Minibinder edits against an Actinomycetes HEAT repeat protein

The target was a HEAT repeat domain-containing protein from Actinomycetes, possibly just one domain of it.

Target sequence: MSRWSRRADRPENSRGVPDLTQLTDPAASYHQQHLDALRDGDFRARATASWGLIARGRESLPFLGSMLASRDPDSVADAAGVLAWLGHADPTFVDGLVAALPRQADHESTDAIVLALGALGSRKAVPALAALVRDDGTDGDTMACAVESLGKVARRRFDRRPDPRAAARAWLDAQDR

Starting binder: MEELREIMKRLIRSIFREARKKGYSKRSAFRELLRRVKDLGLDPEEIELILEEFFEYIDESER

A model of the two together, with the target as the first chain:
Amino acid sequence: MSRWSRRADRPENSRGVPDLTQLTDPAASYHQQHLDALRDGDFRARATASWGLIARGRESLPFLGSMLASRDPDSVADAAGVLAWLGHADPTFVDGLVAALPRQADHESTDAIVLALGALGSRKAVPALAALVRDDGTDGDTMACAVESLGKVARRRFDRRPDPRAAARAWLDAQDR
Amino acid sequence: MEELREIMKRLIRSIFREARKKGYSKRSAFRELLRRVKDLGLDPEEIELILEEFFEYIDESER
């Protein structure tokens, strides 16, 4: 985490690029500022907040859990992206991602959550991923994400098979037996 | 570092151009950038360089 600090004392530079280290107050205030940006910010503010939360590493985890319950699909998707980077497979985050999945109204937010589940790698995600892989109505991009993430969870490389979806379905069928 | 900077400039442009071509949002392109950068296994100083190039790209693209 502290390796980000080589530029710690610079405010926003002359090109308008945020100096993320200048956003720090006491840890709670720092994280709350970035959560506010993920909730209400424009694209630049949301991207800045995502990098800021990543820069704090595991200190950011307690603040990300509450964002997974948000009714704003952009907030959920952004939180999923940061969680995927941090890679911490705490059951609470896996459960939060799974619970958020049926609430998404768009494919991009769905895909962000699906990819985060794969990055976390917990077998707790298998039922949710299986539902997507087995549903013939799953959007093609979401299907690709679900097969990839199921492979990460199952420690299989379905994406390297001639028919990745069929390989994933076969693996799922074998687990049921 | 200079070699990494050029690689990152190309990566950022490629991801955002592909997203526009496919009709994906800038937010999705950004998340894909996060995924790709994570997979590179870069140290914090290298990640800071990517941040600079990303925000420079965003500033240029919004003019």

All structures and outcomes below are a structural model's predictions, plausible but never measured.

Round 1. F30L+E48W ranked far worse than the starting binder, which remained the template, the best design so far. Binder F30 had lain against target F43, A47, S50 and W51, whereas leucine reached only A47. Binder W48 merely grazed target P18 and W51, and the pose shifted. Losing the broad ring was a likely cost, though neither edit was tested alone.

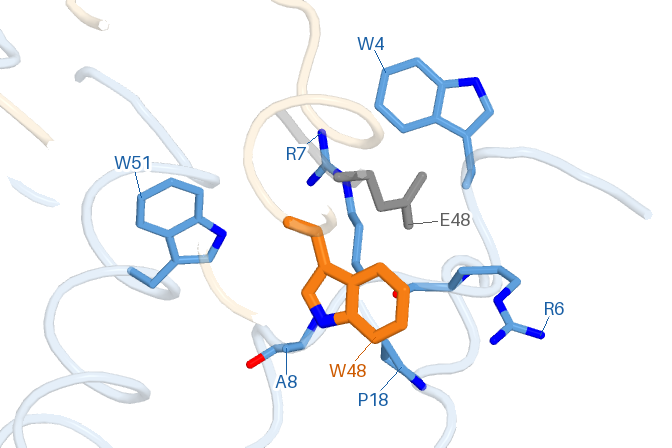
E48W, with the old side chain in gray, the new one in orange and target residues including R7, P18 and W51 in blue. Dashes in these pictures mark polar contacts in a single prediction; a bond that most other predictions lack is treated as absent in the text.

Round 2. R27Y+F30L+R35F+E48D came out far behind in the prediction. Binder L30 again touched only target A47. Replacing the two arginines with uncharged rings removed salt bridges to target D74 and E148. New packing of binder Y27 against target F43 and R46 apparently could not compensate.

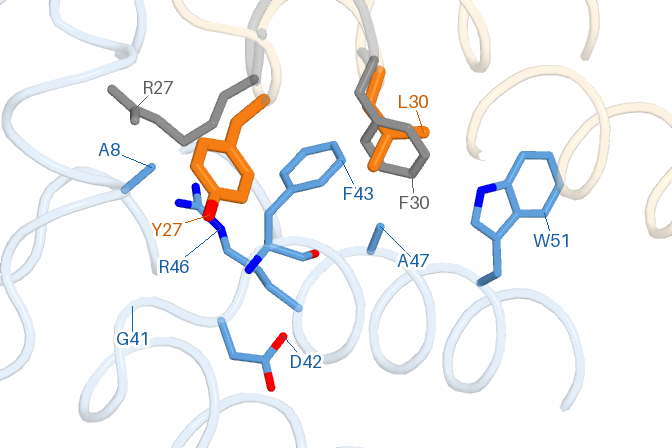
F30L+R27Y beside target F43, R46, A47 and W51.

Round 3. With L34K+P44K, predicted binding was greatly reduced. Binder L34 had sat among target W51, I54 and W85. Lysine kept both tryptophans but lost I54, and its charge was probably costly in so hydrophobic a site. Binder K44 only brushed target A55, and the binder moved.

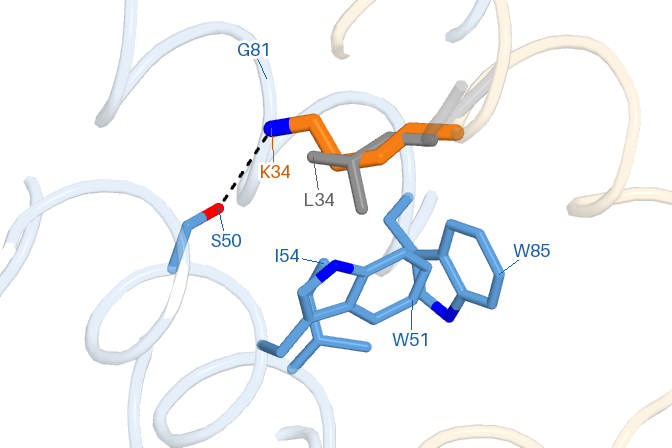
L34K among target W51, I54 and W85.

Round 4. The predicted effect of S25D+F30L was strongly negative. The model could not place this variant reliably, so its contacts were unknown. In the template, binder loop residue S25 hydrogen-bonded to target E108. An aspartate there may have repelled that glutamate, compounding the loss of the binder's F30 ring.

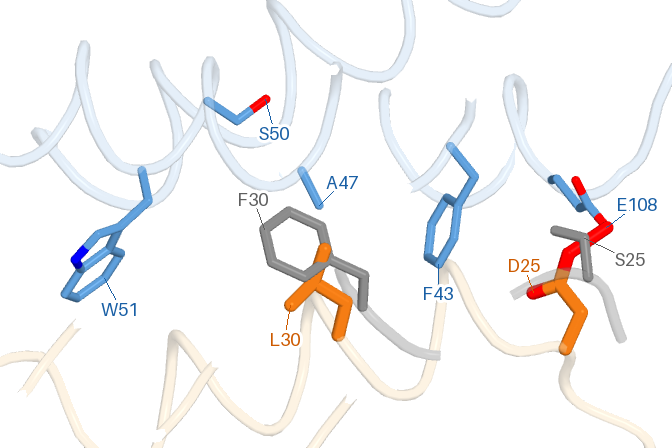
F30L+S25D with target F43, A47, W51 and E108.

Round 5. F16Y+L51V+E52F+F55E ranked far worse, with no dependable pose. On the template's third helix, F55 had contacted target V17, P18, R44, T48 and W51, L51 had touched target L20 and W51, and E52 had paired with target R10. Putting a charge in place of the well-packed F55 was one plausible cause among several.

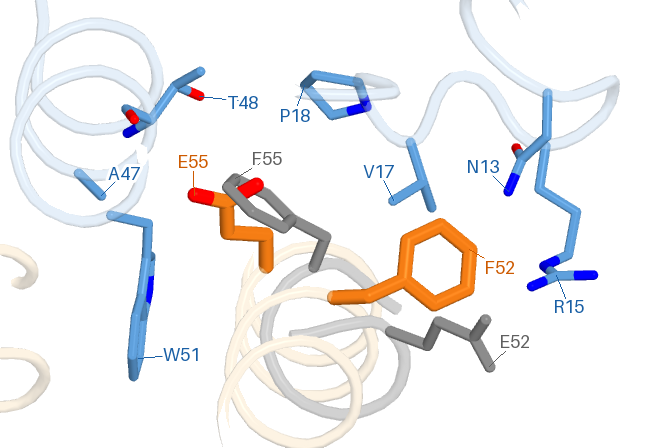
F55E+E52F, with the variant laid onto the template's pose, near target V17, P18, T48 and W51.

Round 6. F30I+K38Q+E45R+E48R sharply reduced predicted binding, and the binder's placement was uncertain. The edits removed both the F30 ring and K38, which had rested on target W85 and hydrogen-bonded to its backbone. Binder E45 and E48 had made little or no contact, so the first two edits were the likelier causes.

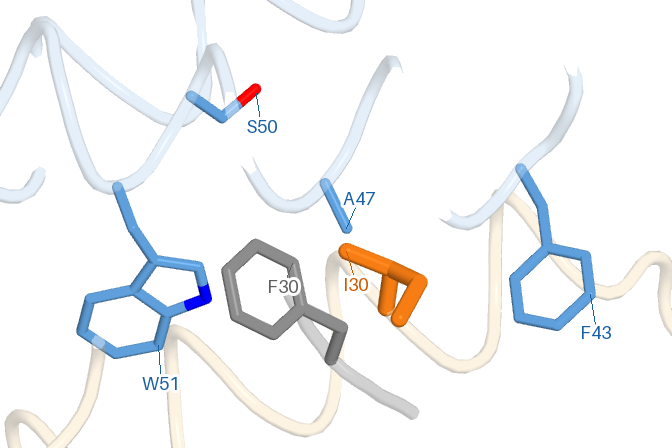
F30I beside target F43, A47, S50 and W51.

Round 7. R27E+F30W+L34F+E52R fell far behind the template in the prediction. Binder W30, although larger, touched only target F43 and A47, while F34 kept the leucine's partners. Binder position 27 traded a salt bridge with target D74 for one with R46, and binder R52 lost the link to target R10. The shifted pose suggested that the bulkier rings fitted poorly.

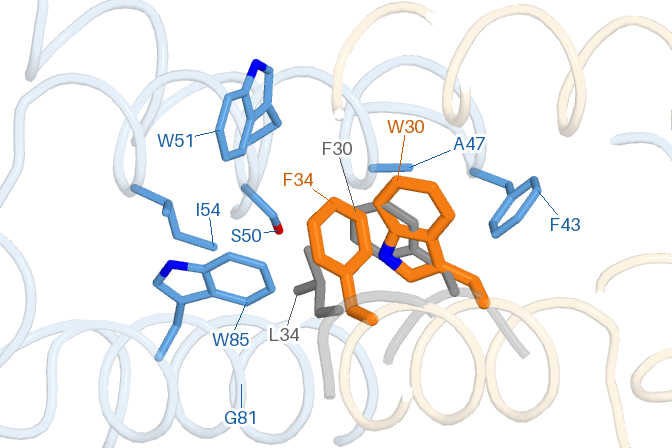
L34F+F30W against target F43, A47, W51, I54 and W85.

Round 8. R31T+P44W+E45R+F55Y left predicted binding about unchanged, and the edits were not kept. Shortening binder R31 removed its salt bridge to target D78. Binder Y55 packed less widely than phenylalanine but hydrogen-bonded to target T48. Binder W44 reached target R3 and W4, and binder R27 gained a salt bridge to target E108, so gains may have offset losses.

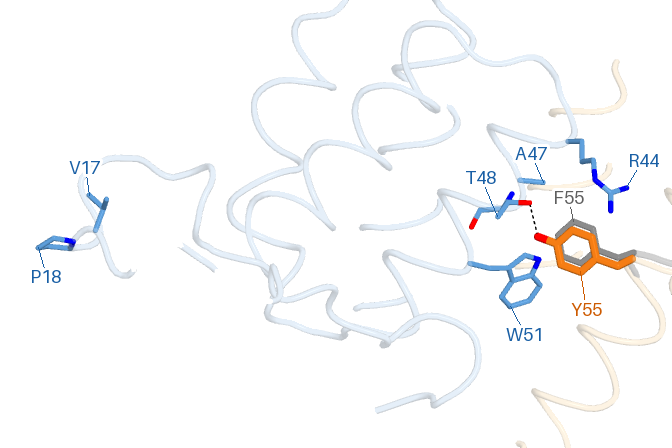
F55Y near target V17, P18, R44, T48 and W51.

Round 9. S28H+F30E ranked worse. Binder H28 leaned on target E108 where serine had hydrogen-bonded to it. Binder E30 still met target F43 and A47 but no longer S50 or W51, and a carboxylate probably suited this largely nonpolar surface poorly.

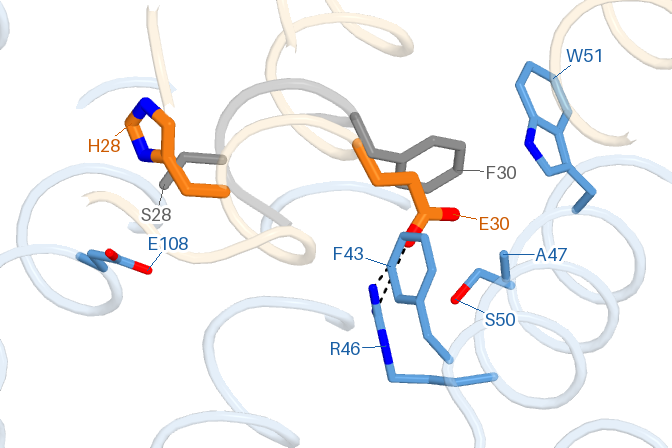
F30E+S28H with target F43, A47, W51 and E108.

Round 10. For F16L+R27Q+F30Q+R35Q, the predicted effect was negative. The glutamines at binder positions 27 and 35 gave up the salt bridges to target D74 and E148. Binder Q30 retained only target A47, and binder L16 did not reach target F43. As the pose changed, hydrogen bonds from binder Y24, S25 and K38 were also lost.

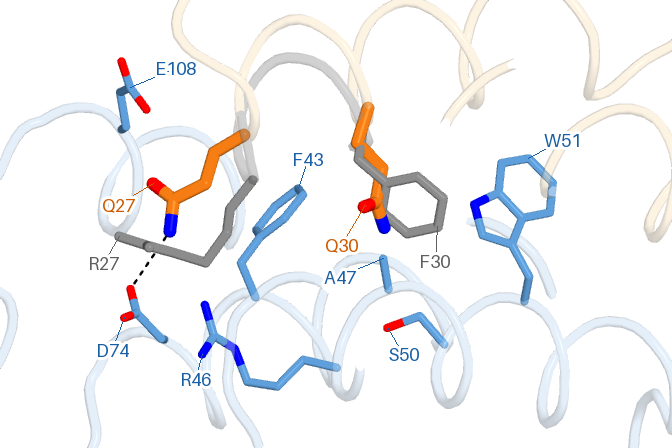
F30Q+R27Q near target F43, A47, W51 and D74.

Round 11. L34M+I58V ranked better and became the template. Binder M34 stayed against target W51 and W85 but let go of I54, and binder V58 still touched target F43. The binder resettled: its K22 met target D141, its Y24 switched a hydrogen bond from target D141 to D111, and its F30 left target W51. Flexible, nonpolar methionine may have eased this fit, but the two edits were not separated.

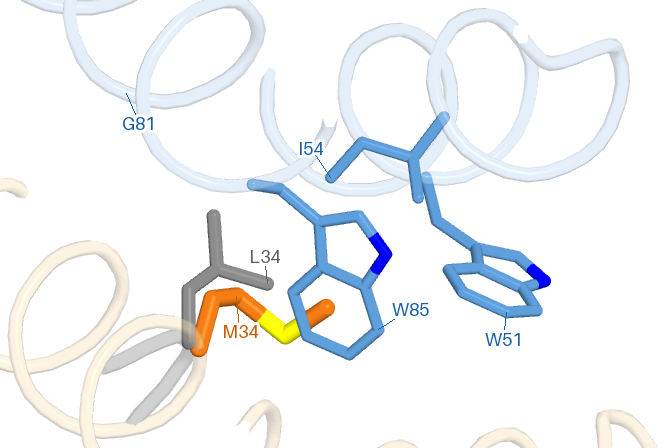
L34M among target W51, I54, G81 and W85.

Round 12. With F16L+Y24K+S25T+R27M, predicted binding improved, and all four edits were carried into the template. Binder M27 lay across target F43, R46 and A47, giving up the salt bridge to D74. Binder T25 both touched and hydrogen-bonded to target E108. Binder K24 lost the tyrosine's contacts with target H107, E108 and D111, while position 16 stayed off the interface. In the new pose, binder R31 gained a salt bridge to target E108, and binder K38 bonded to the backbone of target A84. These gains and the methionine's packing may have outweighed the losses.

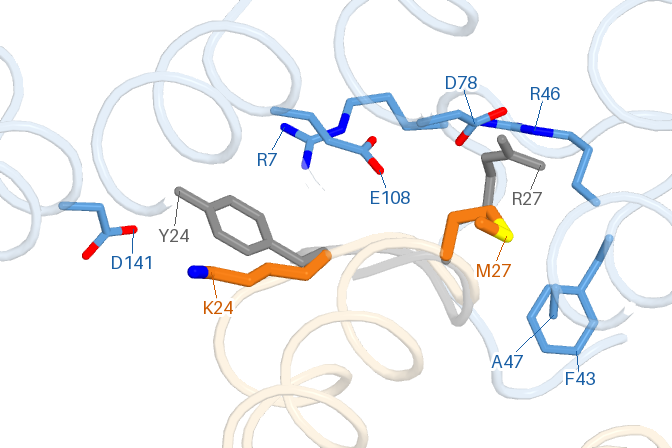
R27M+Y24K, with the old binder laid onto the new pose, near target F43, R46, A47, E108 and D141.

Round 13. L16M+A29M+E52S+F55Y came out behind the new template in the prediction. Neither methionine made steady contact with the target. Binder Y55 kept its packing and added hydrogen bonds to target T48, but binder S52 lost the salt bridge to target R44. That was the most visible cost, although effects within the binder were also possible.

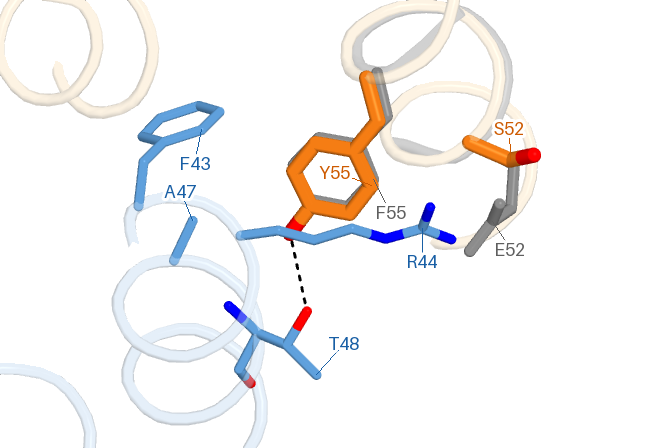
F55Y+E52S beside target F43, R44, A47 and T48.

Round 14. K26I+R31L ranked far worse. Binder I26 still touched target F43, but L31 lost the salt bridges to target D78 and E108 and only skimmed A77, D78 and G81. The binder also moved. Losing R31 had been tolerated in round 8, perhaps because binder R27 was then present to pair with the target's acidic residues.

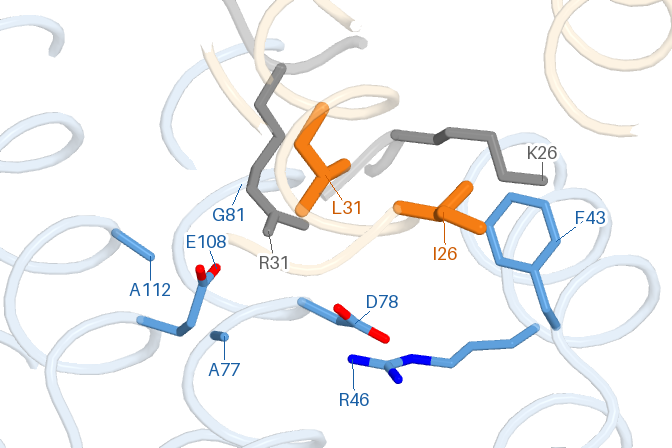
R31L+K26I with target F43, A77, D78 and E108.

Round 15. L16V+R20Q+R35Y+V58F came out about level in the prediction, and the template stayed. Binder Y35 kept the contact with target L115 and hydrogen-bonded to E148 and K152, replacing both a salt bridge and a close pairing of like charges, plausibly an even trade. Binder F58 lost touch with target F43, and binder positions 16 and 20 remained off the interface.

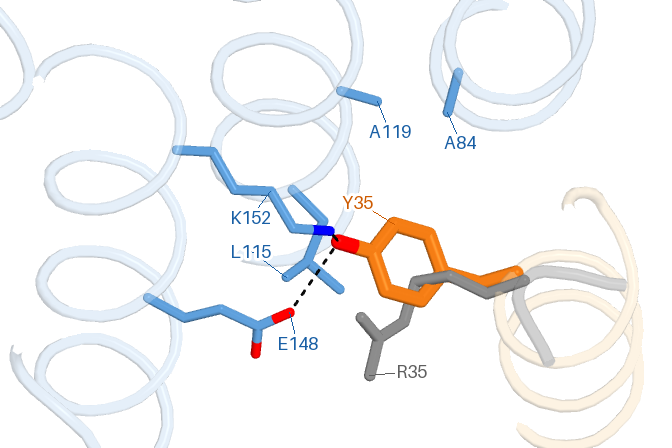
R35Y near target L115, E148 and K152.

Round 16. M34R+R35I+V37I+F54H had a strongly negative predicted effect, and no trustworthy pose emerged. In the template, M34 lay against target W51 and W85, V37 against target W85 and F54 against target F43. A charge beside the tryptophans was a likely problem, echoing round 3, though the edits also removed the binder's salt-bridge partner for target E148.

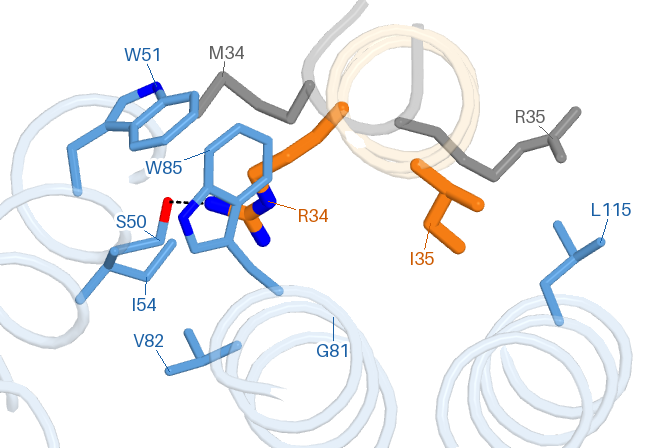
M34R+R35I with target W51, I54, W85 and L115.

Round 17. After K22L+M27Q+A29L+V58T, predicted binding was greatly reduced. Binder Q27 held target F43 but lost R46 and A47, and binder T58 scarcely reached F43. Neither new leucine made steady target contact. The pose shifted, and binder R31 lost its salt bridge to target E108. More polar side chains around target F43 may have loosened the fit.

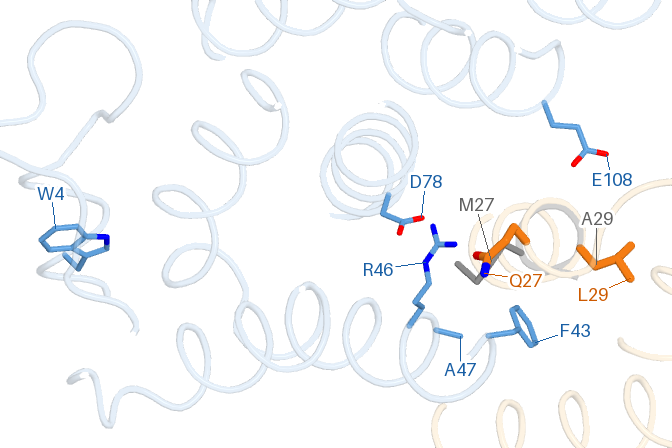
M27Q+A29L near target F43, R46, A47 and E108.

Round 18. A19F+M34R+P44V+S61L ranked far worse. Binder R34 touched target W51, I54 and W85 and hydrogen-bonded to S50, so its contacts alone did not explain the drop; burying its charge may have. Binder V44 lost the proline's contact with target W51, while binder F19 and L61 made no steady contact. In the altered pose, binder R31 paired with target D74 in place of E108.

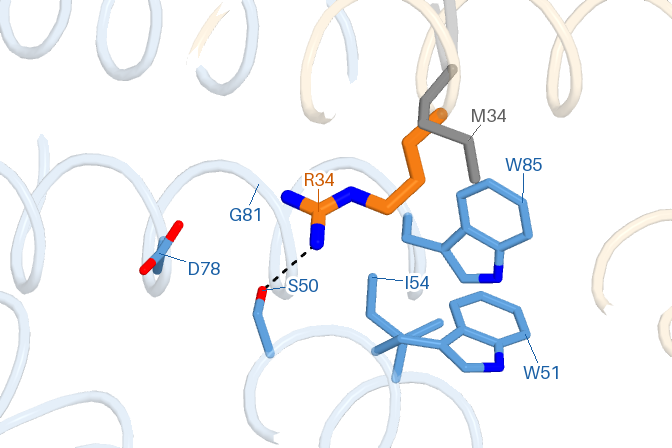
M34R among target S50, W51, I54 and W85.

The best design overall came from round 12. It carried F16L+Y24K+S25T+R27M+L34M+I58V and ranked better than the start.

Final binder: MEELREIMKRLIRSILREARKKGKTKMSAFRELMRRVKDLGLDPEEIELILEEFFEYVDESER

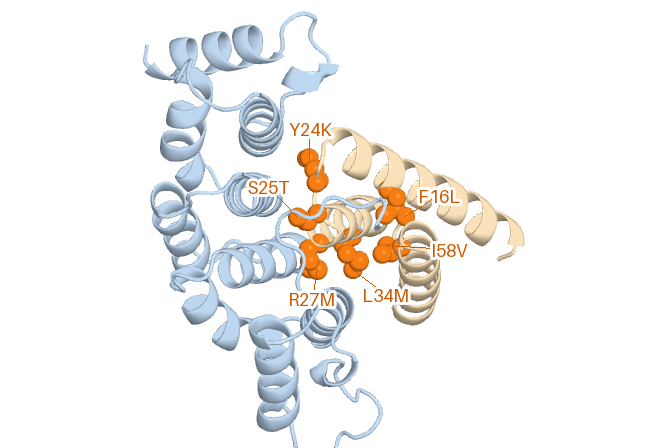
The final complex, with the target in pale blue, the binder in pale orange and side chains that differ from the start as orange spheres.

The predictions favored a binder whose second and third helices covered the target's nonpolar surface at F43, A47, W51 and W85. Because edits always came in groups, the preferences at single positions are inferences. On the binder's second helix, they pointed to methionine at 27, phenylalanine at 30 and a flexible, nonpolar residue such as methionine at 34, with V37 and K38 against target W85. On the third helix, binder P44, I47, E48 and L51 gathered around target W51, and binder F54, F55 and V58 covered target F43.

Around that core, the predictions favored polar partners for the target's charges: a small hydroxyl side chain at binder 25 for target E108, arginine at 31 for target D78 and E108, arginine or tyrosine at 35 for target E148, and glutamate at 52 for target R44. They disfavored every variant that replaced binder F30 or put a positive charge at 34. More tentatively, they argued against a charge at binder 55, polar replacements for M27 and V58, and removing R31 once R27 was gone.